The target is a sulfatase N-terminal domain-containing protein from Pseudomonadota, with this sequence: MRFAQQGNNGWTCMDPGGAPMCADKAAMEWAEAWQSKGPAPQKLGFIYMLNGDNGASNTDPYATKETPDNNWVKTGPHVMIVGSEAKAMMQSYPRDAKADPKKPYVMWPGTPYEHLMLPTK

Its binding site combines a helix bearing nonpolar, polar and charged side chains with neighboring strands and loops.

The starting design is a 69-residue, three-helix minibinder: MTKKEAKEELEQAKLMIIMILFGTPGSEKNPELAKKRERLADASREALKTGDEKAIRKLIPVAKEVLAQ

Structure prediction before any mutation:
């Protein structure tokens, strides 16, 4: 294991497969809900993708690989703002199925797990 | 092991599994890792949905194997 840290403020940092990240407690609760297909938590959560991600479908939260029609996007270093309270923040950002990862955008638009992607470089 | 320690261990197991799934979903270059990742994701989703503590604990070595690739 690369590392895992459960901080005093509920922050956890890990490097799973070259995509190092730090998430607060609310974001981890959101991630558990997303993975279990449960109701999205309301509370805002933050995930710092310190070196970007390894790619994801912008339209299918459960895709495990790129396909020609699943709107695969690889985003550089960014912050994710998650939780249903983030919906108001997302109103001013693109909701296109095919995202431009150089600019802020909404990932998984129209799903319970839609969230704001904020590139930091 | 105390009840508090067992609860903390379970939460650490959930955390590890979720973070690994977060970080390895798109490894197209290694099809064996992709298959292991898909099996981990499927089993993890069911275990998290039901809250099956024994299933979550059994996934720890699988998750560590995926991470070690």
């Amino acid at each position: 294991m690369r590392f895992a840290q459960q901080g005093n403020n509920g922050w956890t940092c890990m490097d799973p497969g070259g995509a190092p990240m730090c998430a607060d407690k609310a974001a981890m609760e959101w991630a558990e809900a997303w993975q279990s297909k449960g109701p999205a938590p309301q509370k805002l959560g933050f995930i710092y993708m310190l070196n970007g991600d390894n790619g994801a479908s912008n339209t299918d939260p459960y895709a495990t690989k790129e396909t020609p029609d699943n709107n695969w996007v690889k985003t550089g270093p960014h912050v994710m703002i998650v939780g249903s309270e983030a919906k108001a923040m997302m109103q001013s950002y693109p909701r296109d199925a095919k995202a431009d990862p150089k600019k802020p955008y909404v990932m998984w638009p129209g799903t319970p797990y839609e969230h704001l992607m904020l590139p930091t470089k | 092991m105390t009840k508090k320690e067992a609860k903390e261990e379970l939460e650490q197991a959930k955390l590890m599994i979720i973070m690994i799934l977060f970080g390895t979903p798109g490894s197209e270059k290694n099809p064996e890792l992709a298959k292991k990742r898909e099996r981990l994701a499927d089993a993890s989703r069911e275990a998290l949905k039901t809250g099956d503590e024994k299933a979550i604990r059994k996934l720890i070595p699988v998750a560590k194997e995926v991470l070690a690739q």

On the target, the site's helical stretch runs from Met28 to Ser36. Strands supply Met14, Met21, Ile47 and Met80, and loop residues include Pro16, Asn54, Tyr62 and Thr64. All structures here are computed, so every effect on binding is a prediction rather than a measurement.

Consider Lys49Tyr in the binder's second helix. Does it raise, lower, or preserve predicted binding? It lowers it. Lys49 only grazes the target's Ser36, yet the tyrosine variant cannot be docked reliably. So slight a contact does not explain the loss. The starting sequence remains the working design.

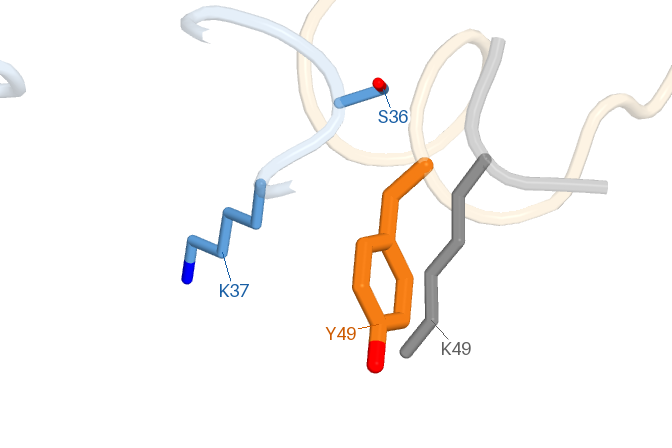
Lys49Tyr near target Ser36 and Lys37, with the old side chain gray, the new one orange and target residues blue. Throughout, dashed lines are the polar contacts of just the one model drawn; the text counts only contacts that most of the models share.

Do Arg45Trp and Leu48Pro make the binder bind better? No, it is predicted to bind worse. In the second helix, Arg45 lies against target Gln35, Lys37 and Tyr62, and Leu48 against target Glu32. The variant has no dependable placement. Proline may disrupt the helix, but this round cannot separate the mutations.

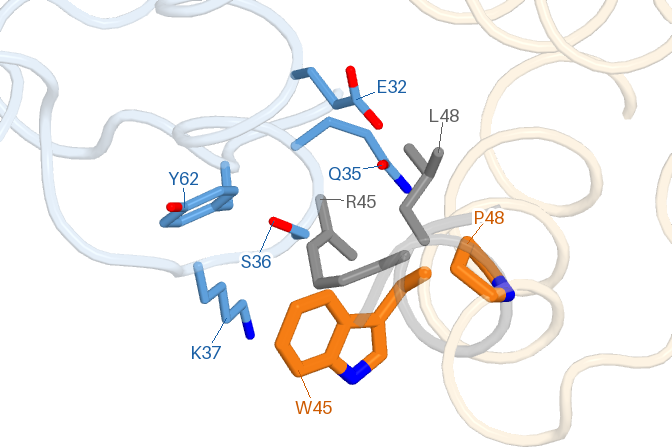
Arg45Trp and Leu48Pro with target Glu32, Gln35, Lys37 and Tyr62.

Does Arg45Ile alone make this a better binder? No, a worse one in the prediction. It removes a positive charge near the target's Lys37, yet the binding arrangement becomes uncertain. Arginine's reach and polar tip probably outweigh that repulsion.

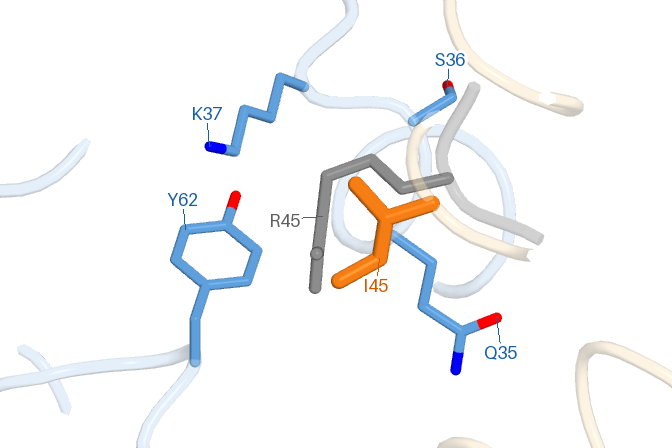
Arg45Ile with target Gln35, Ser36, Lys37 and Tyr62.

What do Pro25Asp and Leu48Ile do to binding? Nothing notable; predicted binding holds steady. In the binder's loop, aspartate skims the target much as proline does. Ile48 keeps target Glu32 and adds Ser36, while binder Leu21 loses target Gln35. Neither mutation is kept.

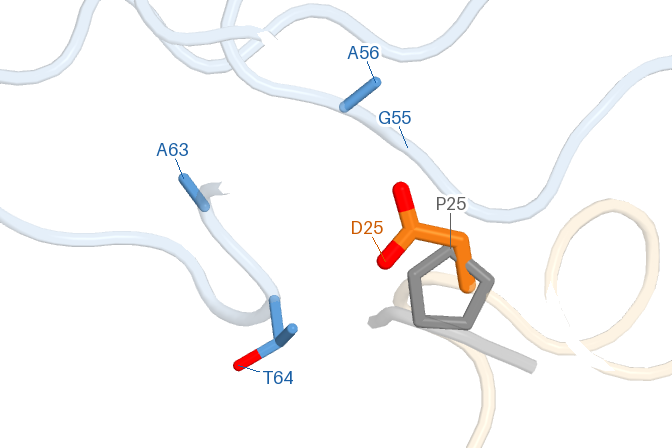
Pro25Asp with target Gly55, Ala56, Ala63 and Thr64.

Is binding enhanced by Phe22Val with Leu67Ile? No, predicted binding is diminished. The first helix's Phe22 nestles among target Met21, Trp34, Ile47 and Met80, and the third helix's Leu67 meets target Met1 and Pro16. No convincing complex emerges. Valine may underfill the nonpolar pocket, though either mutation could be responsible.

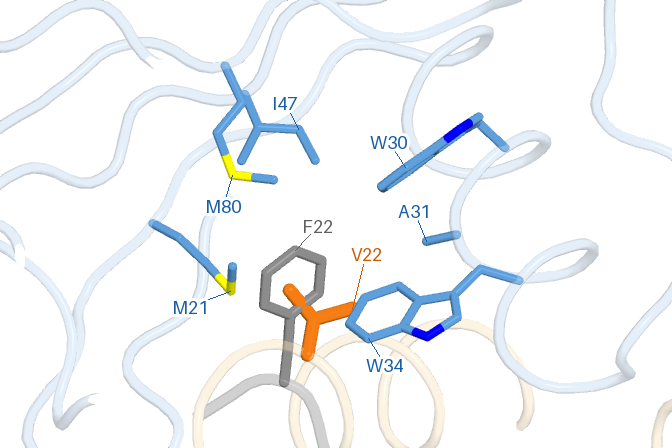
Phe22Val with target Met21, Trp34, Ile47 and Met80.

Consider Gln12Ile with Gly23Asp. Do they raise, lower, or preserve predicted binding? They lower it. In the first helix, Gln12 has no lasting partner, while Gly23's backbone hydrogen-bonds to target Asn54. The variant's placement is unclear. Aspartate may crowd this close approach, but it is not tested alone.

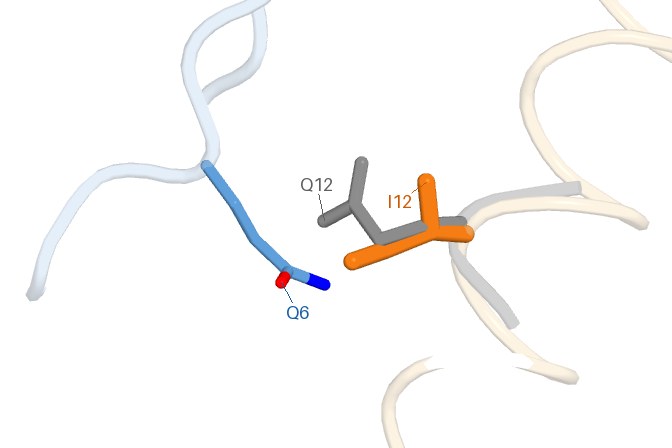
Gln12Ile near target Gln6, with the variant overlaid on the earlier pose.

Do Ile18His and Phe22Met improve binding? No, modelled binding gets worse. Binder Ile18 rests on target Met28, Ala31 and Glu32, a helical turn from binder Phe22. Replacing both leaves no trustworthy fit, perhaps because histidine is too polar or methionine lacks phenylalanine's broad ring.

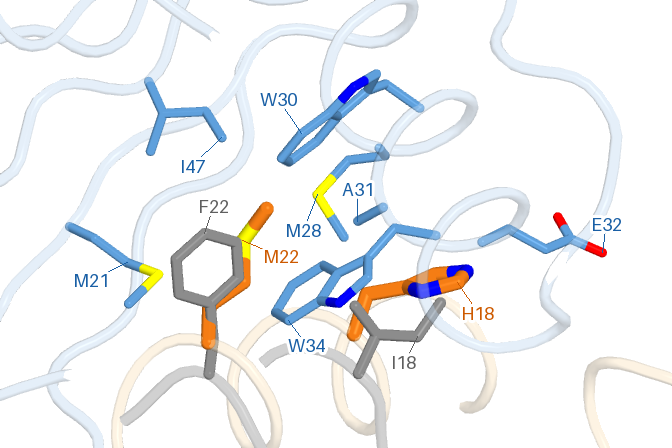
Ile18His and Phe22Met with target Met21, Met28, Ala31, Glu32 and Trp34.

Does Ile18Met make this a better binder? No, it is predicted to be a worse one. Although methionine is also nonpolar, the variant finds no reliable position. This suggests that the target helix prefers isoleucine's compact, branched shape.

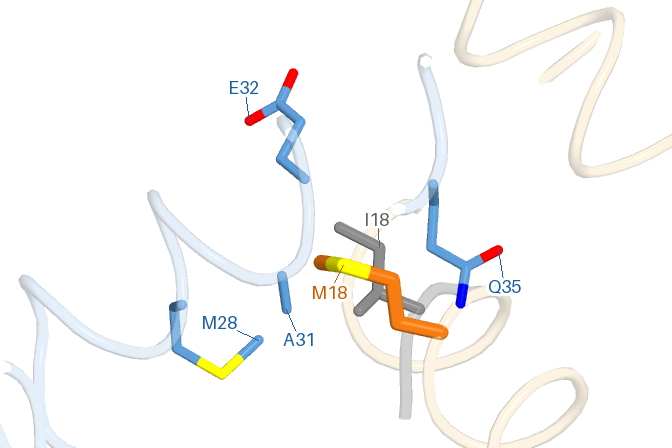
Ile18Met with target Met28, Ala31, Glu32 and Gln35.

What does Ile17Val do to binding? Nothing notable is predicted. Neither side chain at this first-helix position steadily touches the target, which may be why trimming it is tolerated. The working design stays unchanged.

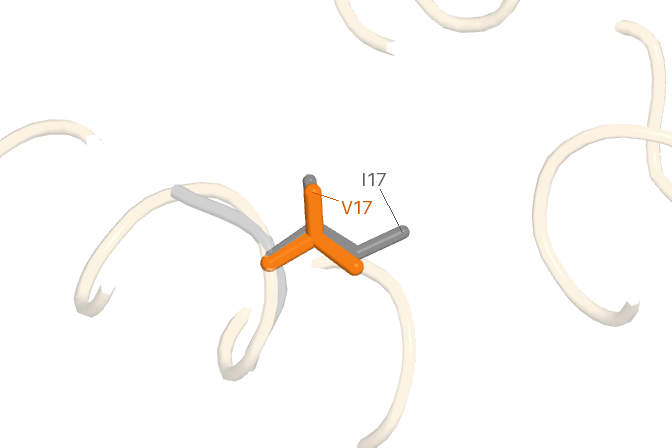
Ile17Val, with no target residue close enough to draw.

Is binding enhanced by Gln12His with Leu48Tyr? No, computed binding is essentially unaltered. His12 reaches target Phe3, and Tyr48 retains target Glu32. New hydrogen bonds to target Gln35 may be offset as binder Met19 and Arg45 lose target Met28 and Tyr62, respectively. The pair is set aside.

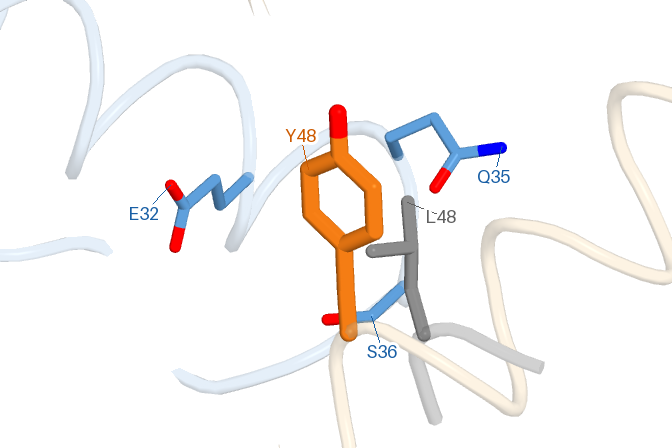
Leu48Tyr with target Glu32, Gln35 and Ser36.

Consider Ile20Thr. Does it raise, lower, or preserve predicted binding? It raises it, and joins the working design. In the first helix, Ile20 brushes target Met14 and Pro16, whereas threonine brushes only Pro16. The benefit may be indirect: binder Ala41 and Ser44 gain hydrogen bonds to target Gln35, and binder Pro25 settles against target Trp72.

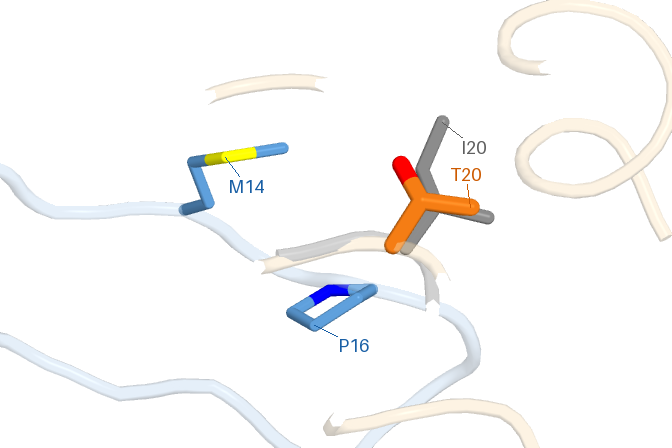
Ile20Thr with target Met14 and Pro16.

Does Ile18Lys make the binder bind better? No, it is predicted to bind far worse. Ile18 sits against target Ala31 and Glu32, and the lysine variant cannot be placed with confidence. Pairing with the glutamate is conceivable, but burying a charge probably costs more.

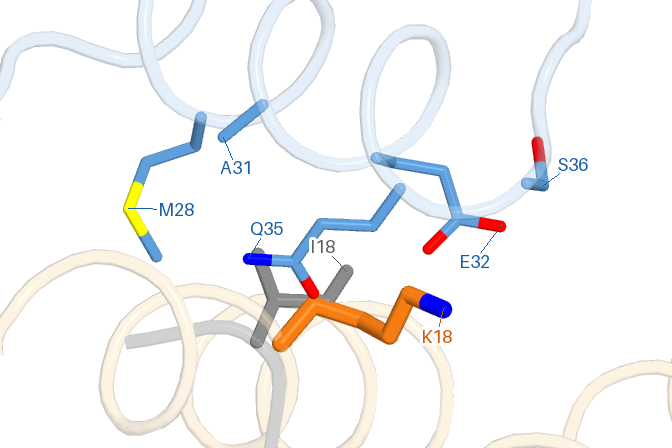
Ile18Lys with target Met28, Ala31, Glu32 and Gln35.

Does Leu21His make this a better binder? Yes, a far better one by prediction, and it is kept. This first-helix residue trades target Gln35 for Trp34 as the binder shifts. Binder Phe22 gains target Trp30 and Trp108 while losing Met21, and binder Gly23 gives up its hydrogen bond. Richer aromatic packing plausibly outweighs the losses.

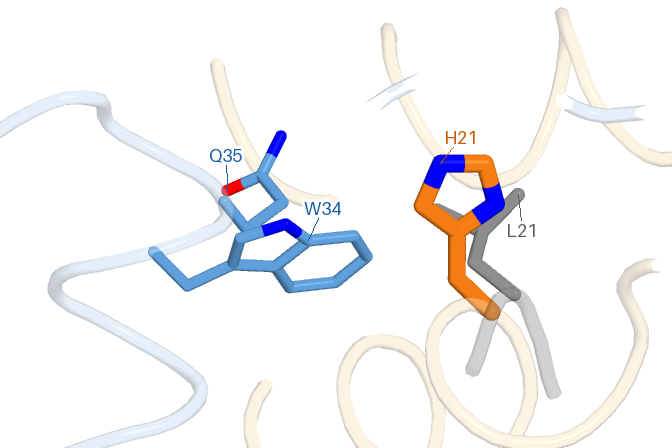
Leu21His with target Trp34 and Gln35.

What does Pro25Leu do to binding? It greatly weakens predicted binding and is dropped. Proline lightly touches the target's loops, including Thr64 and Trp72, whereas leucine grazes only Asn54. The binder shifts, with its Leu15 meeting target Met14 and its Met19 leaving target Met28 and Ala31, which may loosen its hold on the helix.

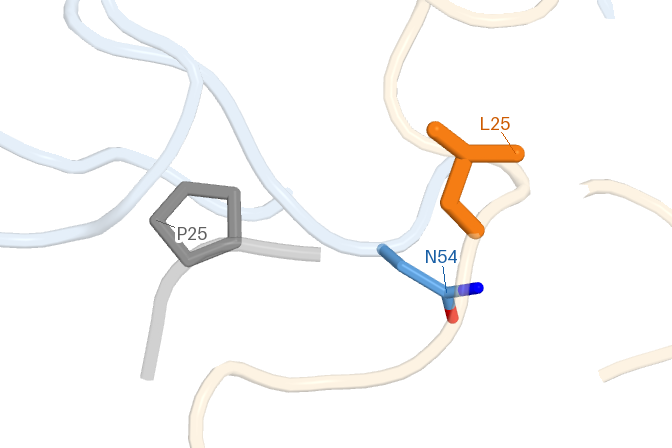
Pro25Leu near target Asn54, with the old binder overlaid on the new pose.

Is binding enhanced by Ala13Leu together with Pro25Leu? Yes, predicted binding is enhanced, and both are carried forward. Leu25 now lies against target Trp34, Tyr62 and Thr64. Leu13, in the first helix, is the only difference from the previous round, yet like alanine it makes no steady target contact. It may influence how the binder sits, but its contacts do not explain the reversal.

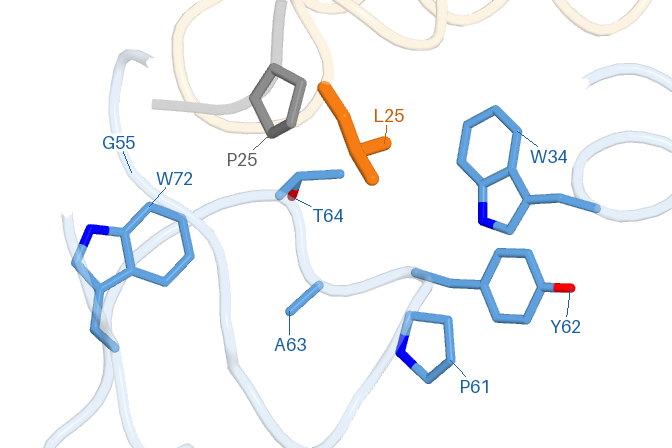
Pro25Leu with target Trp34, Tyr62, Thr64 and Trp72.

Consider Ser27His with Gln69Phe. Do they raise, lower, or preserve predicted binding? They preserve it, and neither is kept. In the binder's loop, His27 adds a hydrogen bond to serine's existing contact with target Asn54, perhaps worth little in competition with water. The binder's terminal residue has no steady partner either way.

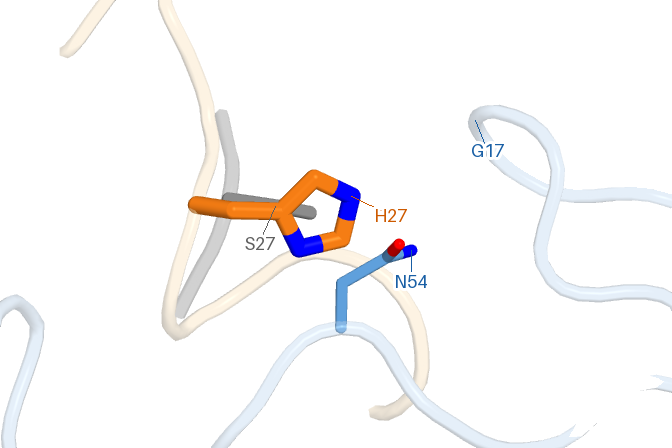
Ser27His with target Gly17 and Asn54.

Does Gln12Met improve binding? No, modelled binding is far worse. Glutamine has no steady contact, and methionine only skims target Ala4 and Gln6. Binder Met16 gains target Phe3, while binder Arg45 loses target Ser36. These small changes do not explain so large a drop.

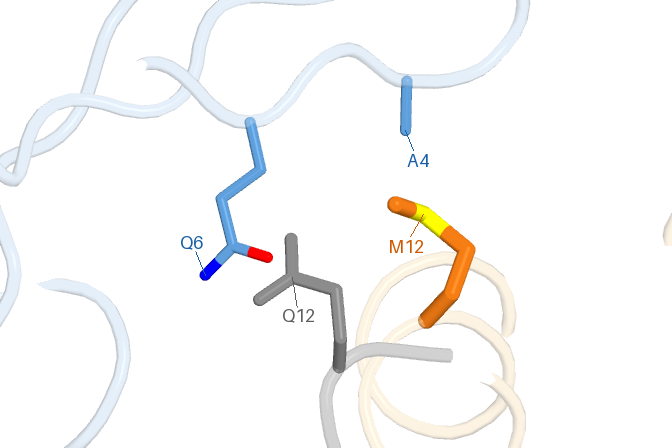
Gln12Met with target Ala4 and Gln6.

Do His21Leu and Ala34Arg make this a better binder? Yes, they are predicted to, and both enter the working design. Restored Leu21 keeps target Trp34, so that contact does not require histidine. In the second helix, Arg34 reaches target Thr64 where alanine has no steady partner. Binder Leu25 gains target Trp108, and binder Gly26 forms a backbone hydrogen bond with target Gly55. Neither mutation can be credited alone.

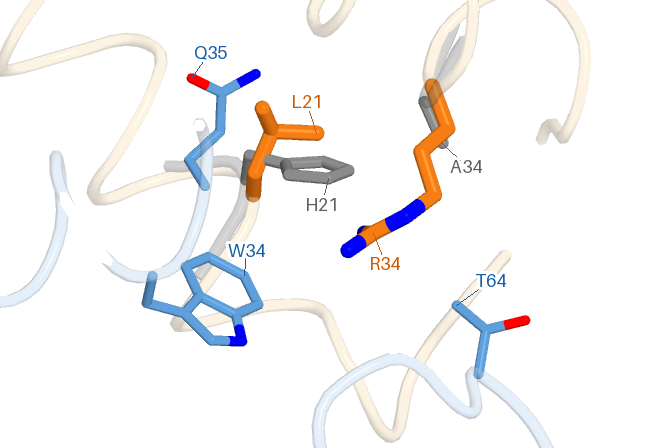
His21Leu and Ala34Arg with target Trp34, Gln35 and Thr64.

What do Gly23Phe and Arg34Ser do to binding? They sharply weaken predicted binding, leaving no credible docked arrangement. Gly23 lies close to target Pro16, Ala19, Met21 and Asn54, where a ring may not fit, and serine probably cannot reach target Thr64. Either could contribute.

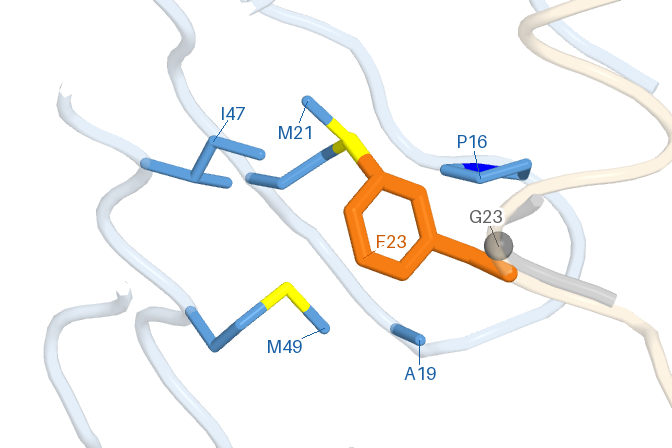
Gly23Phe with target Pro16, Ala19, Met21, Ile47 and Met49.

The best design overall carries Ala13Leu, Ile20Thr, Pro25Leu and Ala34Arg, and is predicted to bind far better than the start, with a confidently modelled interface: MTKKEAKEELEQLKLMIIMTLFGTLGSEKNPELRKKRERLADASREALKTGDEKAIRKLIPVAKEVLAQ

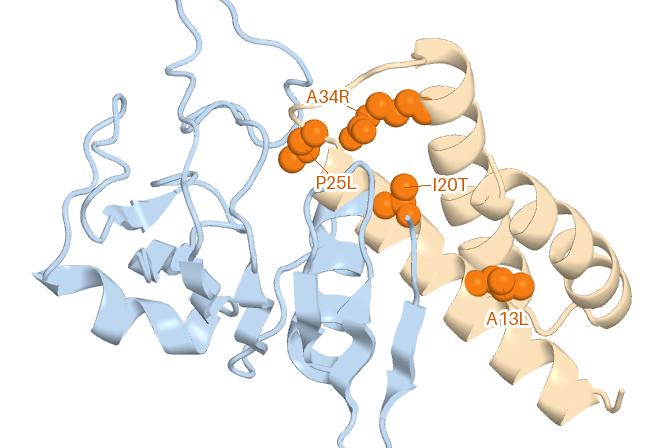
The final complex, with the target pale blue, the binder pale orange and side chains that differ from the start as orange spheres.

Against this target, the predictions favor a largely nonpolar face on the binder's first helix: branched Ile18 against target Ala31 and Glu32, aromatic Phe22 among the target's methionines and tryptophans, and Leu15 and Met19 on target Met28. Leucine or histidine at binder position 21 can meet target Trp34, and threonine is preferred to isoleucine at position 20. The loop's Leu25 extends the packing against aromatic residues, but is favored only alongside Leu13.

Around that core, the models favor polar side chains. Binder Lys14 and Arg45 form salt bridges with target Glu32, binder Asp42 and Arg45 hydrogen-bond to target Gln35, and binder Arg34 reaches target Thr64.

The predictions argue against methionine or lysine at binder position 18, methionine at 12, isoleucine at 45 and tyrosine at 49. Less certainly, because the evidence comes from paired mutations, they also discourage shrinking Phe22, enlarging Gly23 or putting proline at position 48.